Engineer: What surface of the target, Essential recombination function protein, does this 67-residue minibinder cover?

Target: MTTTRKKAEEAEMPTLNIWQKLHAAKQQIGKVSKNATNPHFKKSYADINALLDTVEPILHEHGLLLLQPVVGNDVVTRIIDIETGEHIESFMSLPPIVDPQKALAAVTYFRRGTIQSLLSLQAVDDDGNTAASAATGKPKIDNARFEKAVESIANGKYTAEQLVANYALTEVQLKALSL

Starting binder: SSLSDREIREVAEIILNNVKEGRIPYKEKELREEARLLLKQVMGVEDEGEVDEIADEVIEEIKRLYQ

A model of the two together, with the target as the first chain:
């Protein structure tokens, strides 16, 4: 076994600290997210369930437990080494949202943010644009240029047909053009 | 819009805190995607066209507060 250690071998492993385990886990998380056919990653980690579905199995393989308690006014993500009890955490304080239902919904939003902070994940995802570019051989269009193109179409200075001919558009961009 | 000025500011302040903490960059694309997410998930705005209109207001508030 030259590339991956099985969790079943933990009795023979040298003692690793939480940082060494997390380092290995983050490398594996990076490989999965770069392997961009996973539909859950299309949402740029915006969906907490998709994020957890990817991250938790990898953490578990490395002997790490992820918990997300609300402690006082803080939404917390805590990663715990199940062998040693060592832990690390990230937290965000709940803002003063008046509506209780909106405040509760914010907890779910902050659960994503605290995971992203703890694991150093970026929220930006361009996978739809990359996949569209690969399929058509046309360049992707950045958001600023797309917005200018839509404005030009509205002013009669450009057409949706010209935009589609020149750029590989995502499904969202195509919907914005009503095509 | 269906959100009050205070609610728009609440969303803008959350996003600015994300920028301050390094979770998203201060770039219009990323600010807009985060605004769309918060408006749908936290503020309960259901209509996609309304989401986009309010997101524009949120981005303008972010720019004002960022100054």
């Amino acid at each position: 076994m030259t590339t991956t250690r099985k969790k079943a071998e933990e009795a023979e492993m040298p003692t690793l600290n939480i940082w060494q385990k997390l380092h290995a886990a983050k490398q594996q998380i990076g490989k999965v997210s770069k392997n961009a056919t996973n539909p859950h990653f299309k949402k740029s980690y915006a969906d907490i369930n998709a994020l957890l579905d990817t991250v938790e199995p990898i953490l578990h393989e490395h002997g790490l437990l992820l918990l997300q308690p609300v402690v006082g006014n803080d939404v917390v993500t805590r990663i715990i080494d199940i062998e040693t009890g060592e832990h690390i955490e990230s937290f965000m304080s709940l803002p003063p949202i008046v509506d209780p239902q909106k405040a509760l919904a914010a907890v779910t939003y902050f659960r994503r943010g605290t995971i992203q902070s703890l694991l150093s994940l970026q929220a930006v995802d361009d996978d739809g644009n990359t996949a569209a570019s690969a399929a058509t051989g046309k360049p992707k269009i950045d958001n600023a240029r797309f917005e200018k193109a839509v404005e030009s179409i509205a002013n009669g200075k450009y057409t949706a047909e010209q935009l589609v001919a020149n750029y590989a558009l995502t499904e969202v961009q195509l919907k914005a053009l009503s095509l | 819009s269906s959100l009050s000025d205070r609610e728009i500011r609440e969303v803008a302040e959350i996003i600015l805190n994300n920028v301050k903490e390094g979770r998203i960059p201060y770039k219009e694309k990323e600010l807009r995607e985060e605004a769309r997410l918060l408006l749908k998930q936290v503020m309960g705005v259901e209509d996609e066209g309304e989401v986009d209109e309010i997101a524009d207001e949120v981005i303008e508030e972010i720019k004002r507060l960022y100054q």

Analyst: It covers a helical face around the target's Tyr109 and Phe110, flanked by the charged Lys102 and Arg112, plus a neighboring strand and loops. All structures and binding effects here are computed, with nothing measured.

Engineer: What about the binder mutations Lys29→Phe and Gln41→Glu in helix 2? Lys29 forms a salt bridge with target Asp126, while Gln41 only grazes the area around Tyr109.

Analyst: Predicted binding is about level. In a shifted pose, Phe29 meets target Ser133 and Pro139. Glu41 pairs with target Arg112, but binder Glu34 loses that partner, so the exchange may cancel out.

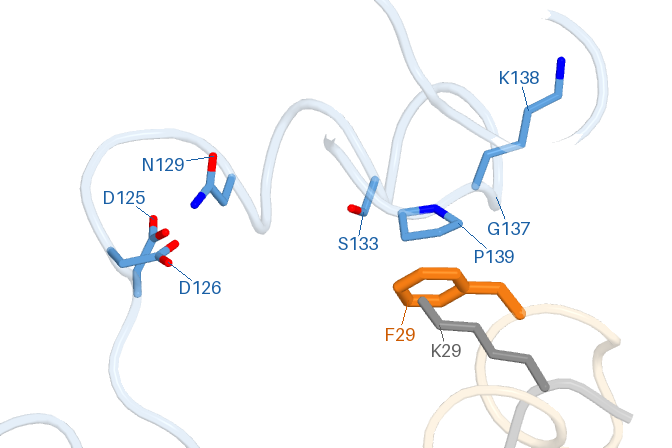
Lys29→Phe near target Asp126, Ser133 and Pro139, with the old side chain gray, the new orange and target residues blue. In every panel, a dashed line is a polar contact in that particular model; the text follows the consensus of the predictions, so the two can differ.

Engineer: Suppose Lys29→Phe comes with Lys27→Gln, at a loop position lacking a steady contact?

Analyst: Again there is little change in silico. The binder shifts, placing Gln27 against target Asn166 and Phe29 among Arg145, Lys148, Ala149, Tyr158 and Tyr167. Binder Arg32 nears target Lys157, and repulsion may offset the new packing.

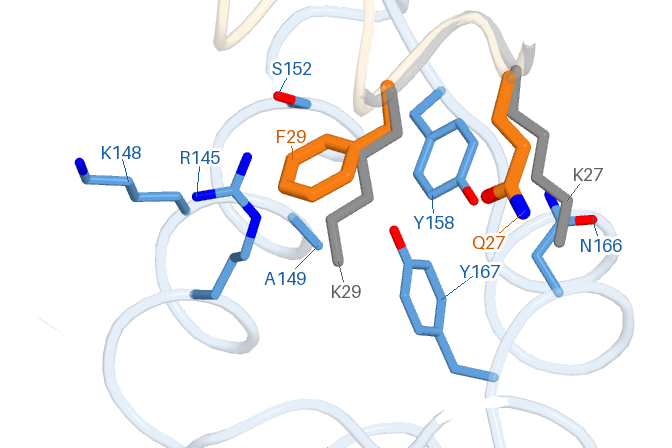
Lys27→Gln and Lys29→Phe near target Tyr158, Asn166 and Tyr167.

Engineer: And Lys29→Phe with Val42→Ile? Val42, in helix 2, rests on target Ala106 and Tyr109.

Analyst: That is a predicted loss, with no reliable pose. The extra bulk may fit poorly in this setting.

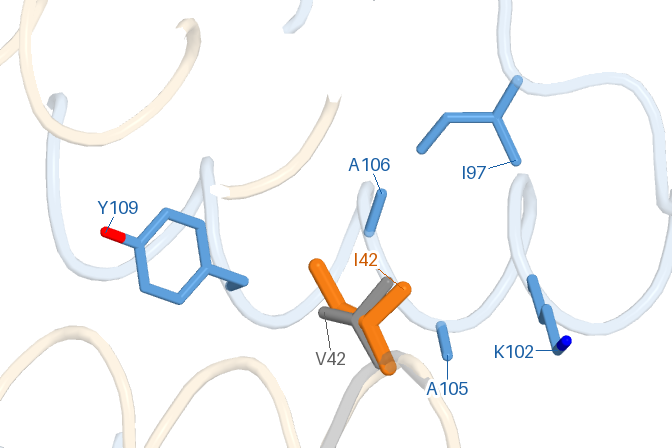
Val42→Ile overlaid on the earlier pose, near target Ala106 and Tyr109.

Engineer: Ile14 in helix 1 lies against target Pro95, Tyr109 and Phe110. How does Ile14→Val fare?

Analyst: It underperforms in silico, and its placement is uncertain. Valine is a carbon shorter and probably fills that hydrophobic patch less well.

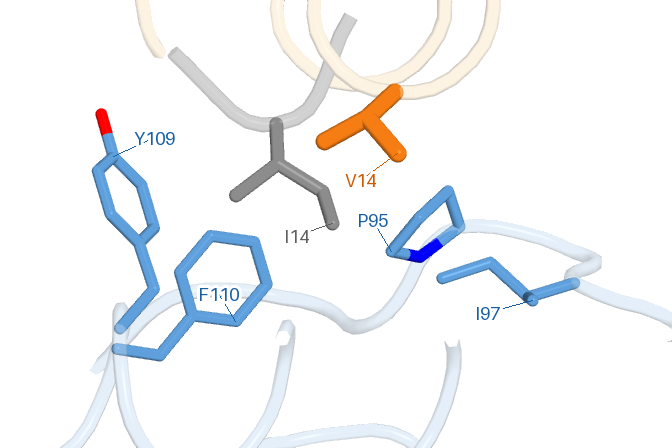
Ile14→Val beside target Pro95, Tyr109 and Phe110.

Engineer: What does Lys27→Gln do alone, at that unengaged loop position?

Analyst: The prediction hardly moves. Gln27 finds no lasting partner either, and binder Arg23 loses its contacts with target Gly113 and Ser117.

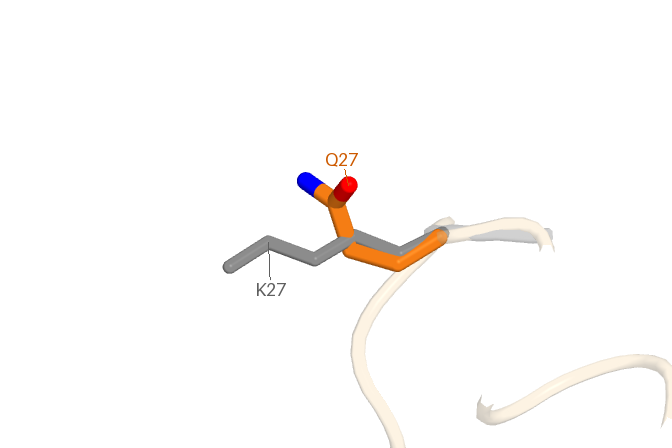
Lys27→Gln, with no target residue close enough to draw.

Engineer: And Lys29→Phe alone, replacing the partner of target Asp126?

Analyst: It ties in silico, so the starting sequence remains the working design. The pose shifts and Phe29 leans on target Arg145, perhaps compensating for the salt bridge.

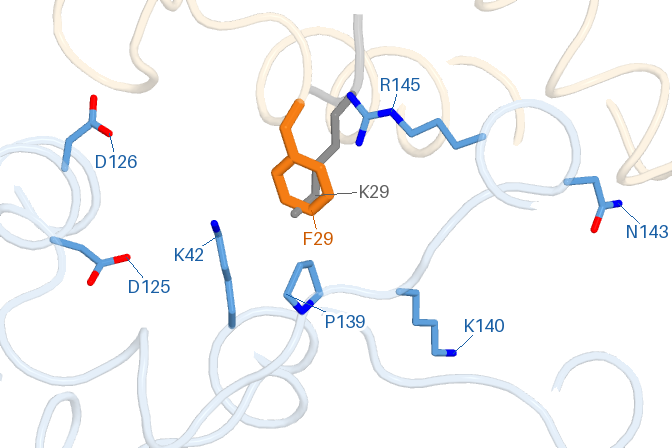
Lys29→Phe near target Asp126 and Arg145.

Engineer: What if Lys29→Phe is paired with Met43→Tyr? Met43, in helix 2, packs against target Lys102.

Analyst: The pair gives a predicted gain and becomes the working design. Tyr43 keeps the Lys102 contact, while Phe29 has no steady partner. The pose shifts, bringing binder Arg6 onto target Val98 and binder Val42 onto Lys102. Since Phe29 alone is neutral, tyrosine probably makes the difference, perhaps by laying its ring along the lysine chain.

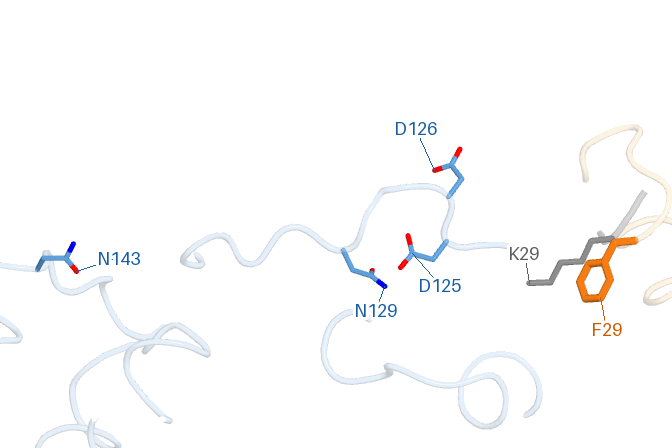
Lys29→Phe near target Asp125, Asp126 and Asn129.

Engineer: How about Glu7→Phe and Glu10→Phe in helix 1? Glu7 pairs with target Lys102, and Glu10 touches Ile97 and hydrogen-bonds to the Val98 backbone.

Analyst: The predicted loss is large, leaving no trustworthy pose. Phenylalanine can make neither polar interaction, though the two mutations' effects cannot be separated.

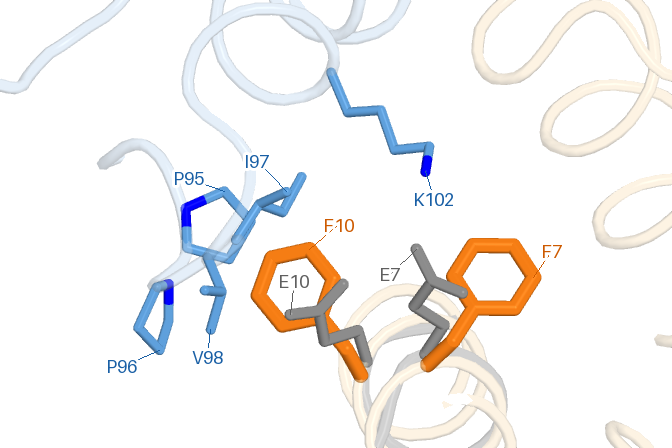
Glu7→Phe and Glu10→Phe overlaid on the earlier pose, near target Ile97, Val98 and Lys102.

Engineer: Arg6, in the same helix, rests on target Val98. What happens with Arg6→Gln?

Analyst: Computed binding is much the same, so Arg6 stays. The pose shifts and Gln6 only brushes Val98, suggesting that this contact matters little.

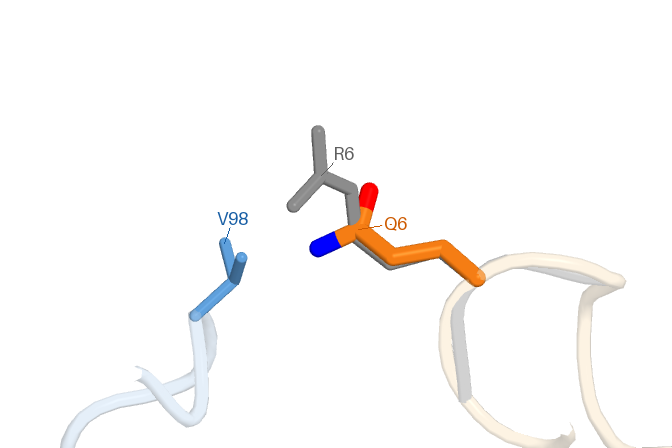
Arg6→Gln beside target Val98.

Engineer: What about Arg23→Lys with Val42→Ile? Loop residue Arg23 touches target Met92 and hydrogen-bonds to Ser117, while Val42 meets Lys102 and Ala106.

Analyst: This variant underperforms in silico and has no dependable pose. Lysine lacks arginine's broad hydrogen-bonding group, but either mutation could be responsible.

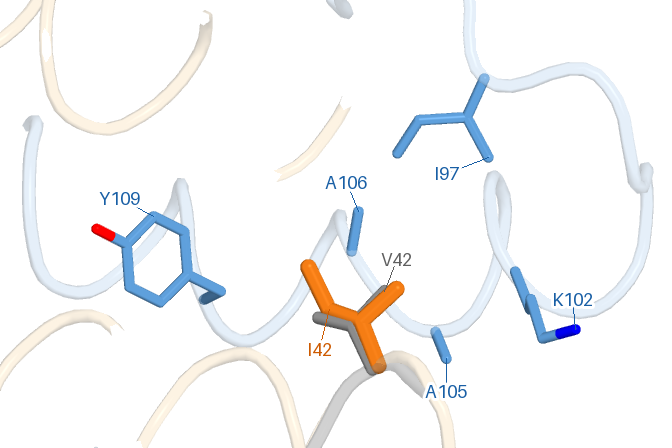
Val42→Ile overlaid on the earlier pose, near target Lys102, Ala106 and Tyr109.

Engineer: And Lys27→Gln with Gln41→Glu? Lys27 has no stable partner, and Gln41 skims target Ala46, Ala105 and Tyr109.

Analyst: Together they outperform the working design in silico, and both are kept. Gln27 touches target Asn166 and hydrogen-bonds to Tyr167, while Glu41 takes over Arg112 from binder Glu34. Binder Phe29 and Glu30 also reach target Tyr158 and Tyr167, respectively. Engaging this second patch may explain the gain, though neither mutation can claim it alone.

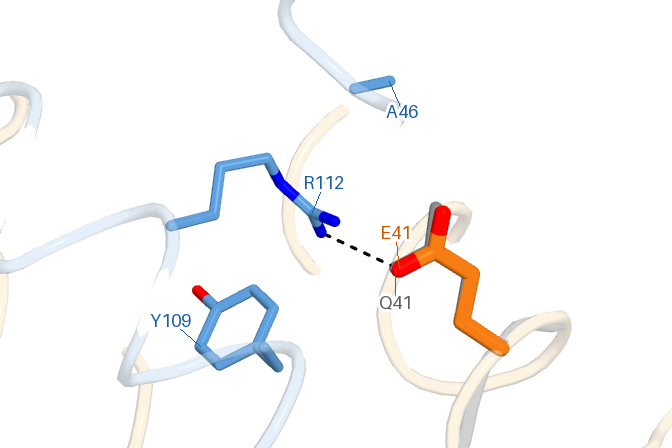
Gln41→Glu near target Ala46, Tyr109 and Arg112.

Engineer: Val42 now sits against target Lys102, Ala105 and Ala106. What does Val42→Trp do?

Analyst: It brings a steep predicted loss, with no credible pose. The indole is probably too large to fit against that helix.

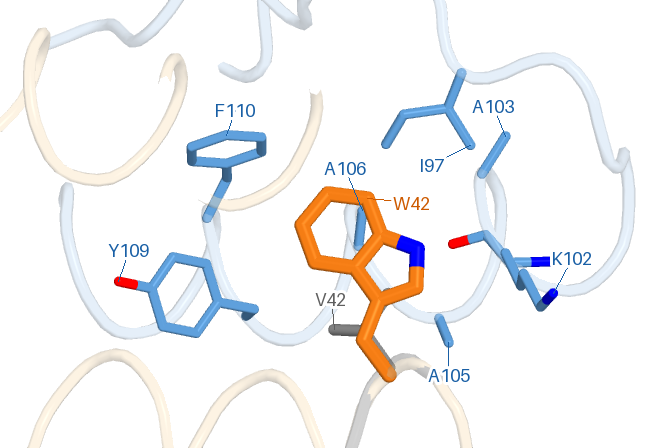
Val42→Trp overlaid on the earlier pose, near target Lys102, Ala105 and Ala106.

Engineer: Asn18 in helix 1 hydrogen-bonds to target Tyr109. How does Asn18→Gln compare?

Analyst: It is a predicted gain and joins the working design. Gln18 keeps that bond and reaches target Met92, plausibly thanks to its extra methylene. Binder Arg23 also gains hydrogen bonds to target Ser117 and the Phe91 backbone.

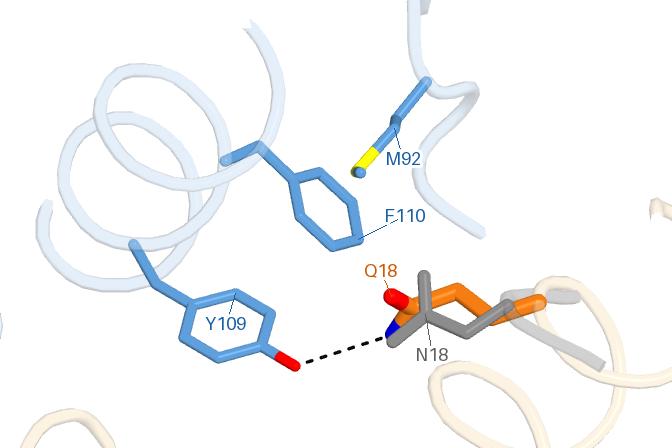
Asn18→Gln beside target Met92, Tyr109 and Phe110.

Engineer: And Gln27→Asn? Gln27 now touches target Asn166 and hydrogen-bonds to Tyr158 and Tyr167.

Analyst: The two are comparable in silico, and glutamine stays. Asn27 retains the Asn166 contact and the Tyr167 bond but not the Tyr158 bond, so a shorter amide seems adequate.

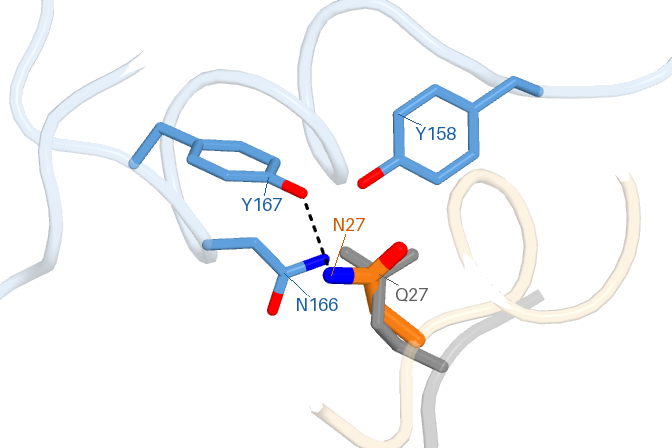
Gln27→Asn near target Tyr158, Asn166 and Tyr167.

Engineer: What about Tyr43→Leu, where the ring rests on target Lys102?

Analyst: The variant underperforms badly in silico, without a convincing pose. Hydrophobicity alone seems insufficient, and branched leucine may cover the lysine less well than tyrosine or the longer methionine.

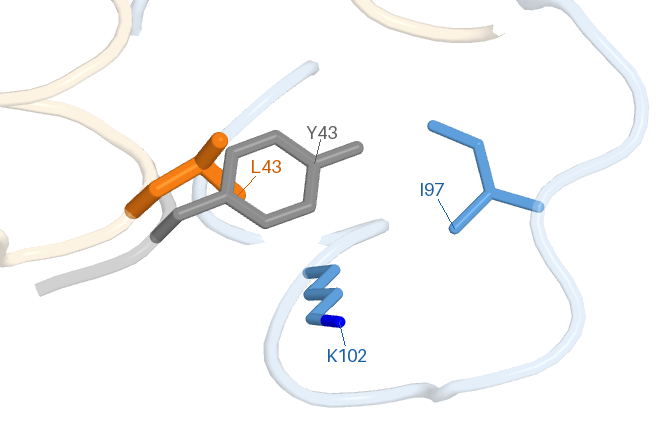
Tyr43→Leu beside target Ile97 and Lys102.

Engineer: And Val42→Ile by itself, at the contact with target Lys102, Ala105 and Ala106?

Analyst: Here it yields a predicted gain and is carried forward. Ile42 keeps those contacts and adds target Tyr109. Binder Asn17 and Glu21 gain hydrogen bonds to target Ser93, although binder Gln18 and Leu37 lose their Tyr109 interactions. One extra carbon seems to fill the space in this background, but the contacts leave the earlier isoleucine losses unexplained.

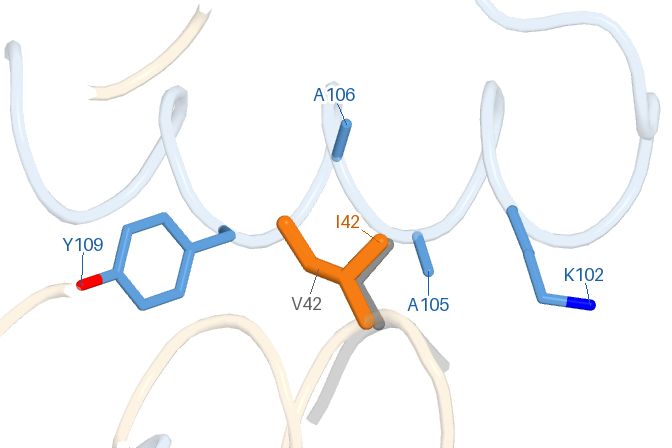
Val42→Ile against target Lys102, Ala105, Ala106 and Tyr109.

Engineer: What of Arg23→Ile with Phe29→Asp? Arg23 hydrogen-bonds to target Ser90, Ser117 and the Phe91 backbone, while Phe29 nestles among Lys148, Ala149, Tyr158 and Tyr167.

Analyst: A large predicted loss follows, and no pose is reliable. Isoleucine cannot make those bonds and aspartate lacks the ring's packing surface, so either or both may be responsible.

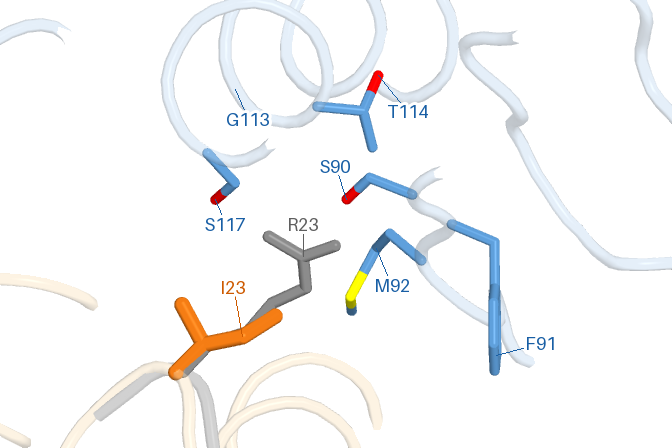
Arg23→Ile overlaid on the earlier pose, near target Ser90, Phe91 and Ser117.

Engineer: Which design is best overall?

Analyst: The one carrying Asn18→Gln, Lys27→Gln, Lys29→Phe, Gln41→Glu, Val42→Ile and Met43→Tyr. It far outperforms the start in silico, with a confidently modelled interface.

Final binder: SSLSDREIREVAEIILNQVKEGRIPYQEFELREEARLLLKEIYGVEDEGEVDEIADEVIEEIKRLYQ

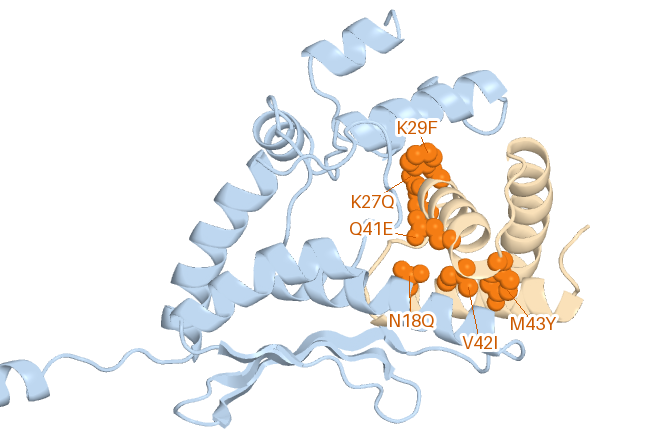
The final complex, with the target pale blue, the binder pale orange and the mutated side chains as orange spheres.

Engineer: So what does this target want from a binder?

Analyst: The predictions favor close hydrophobic packing: binder Ile14 on target Pro95 and Phe110, Ile42 on Ala105, Ala106 and Tyr109, and Tyr43 along Lys102. Gln18 supplies the reach to target Met92.

Around that core, they favor acidic binder residues at 7 and 41, facing target Lys102 and Arg112, with Glu10 and Arg23 bonding to the target's backbone. An amide at 27 and Phe29 suit the patch around target Tyr158 and Tyr167. Support for these surrounding positions comes mostly from paired mutations.

They disfavor valine at 14, tryptophan at 42, leucine at 43, and replacing Glu7 and Glu10, or Arg23 and Phe29, together with side chains of unlike chemistry. Isoleucine at 42 is favored only in the right background.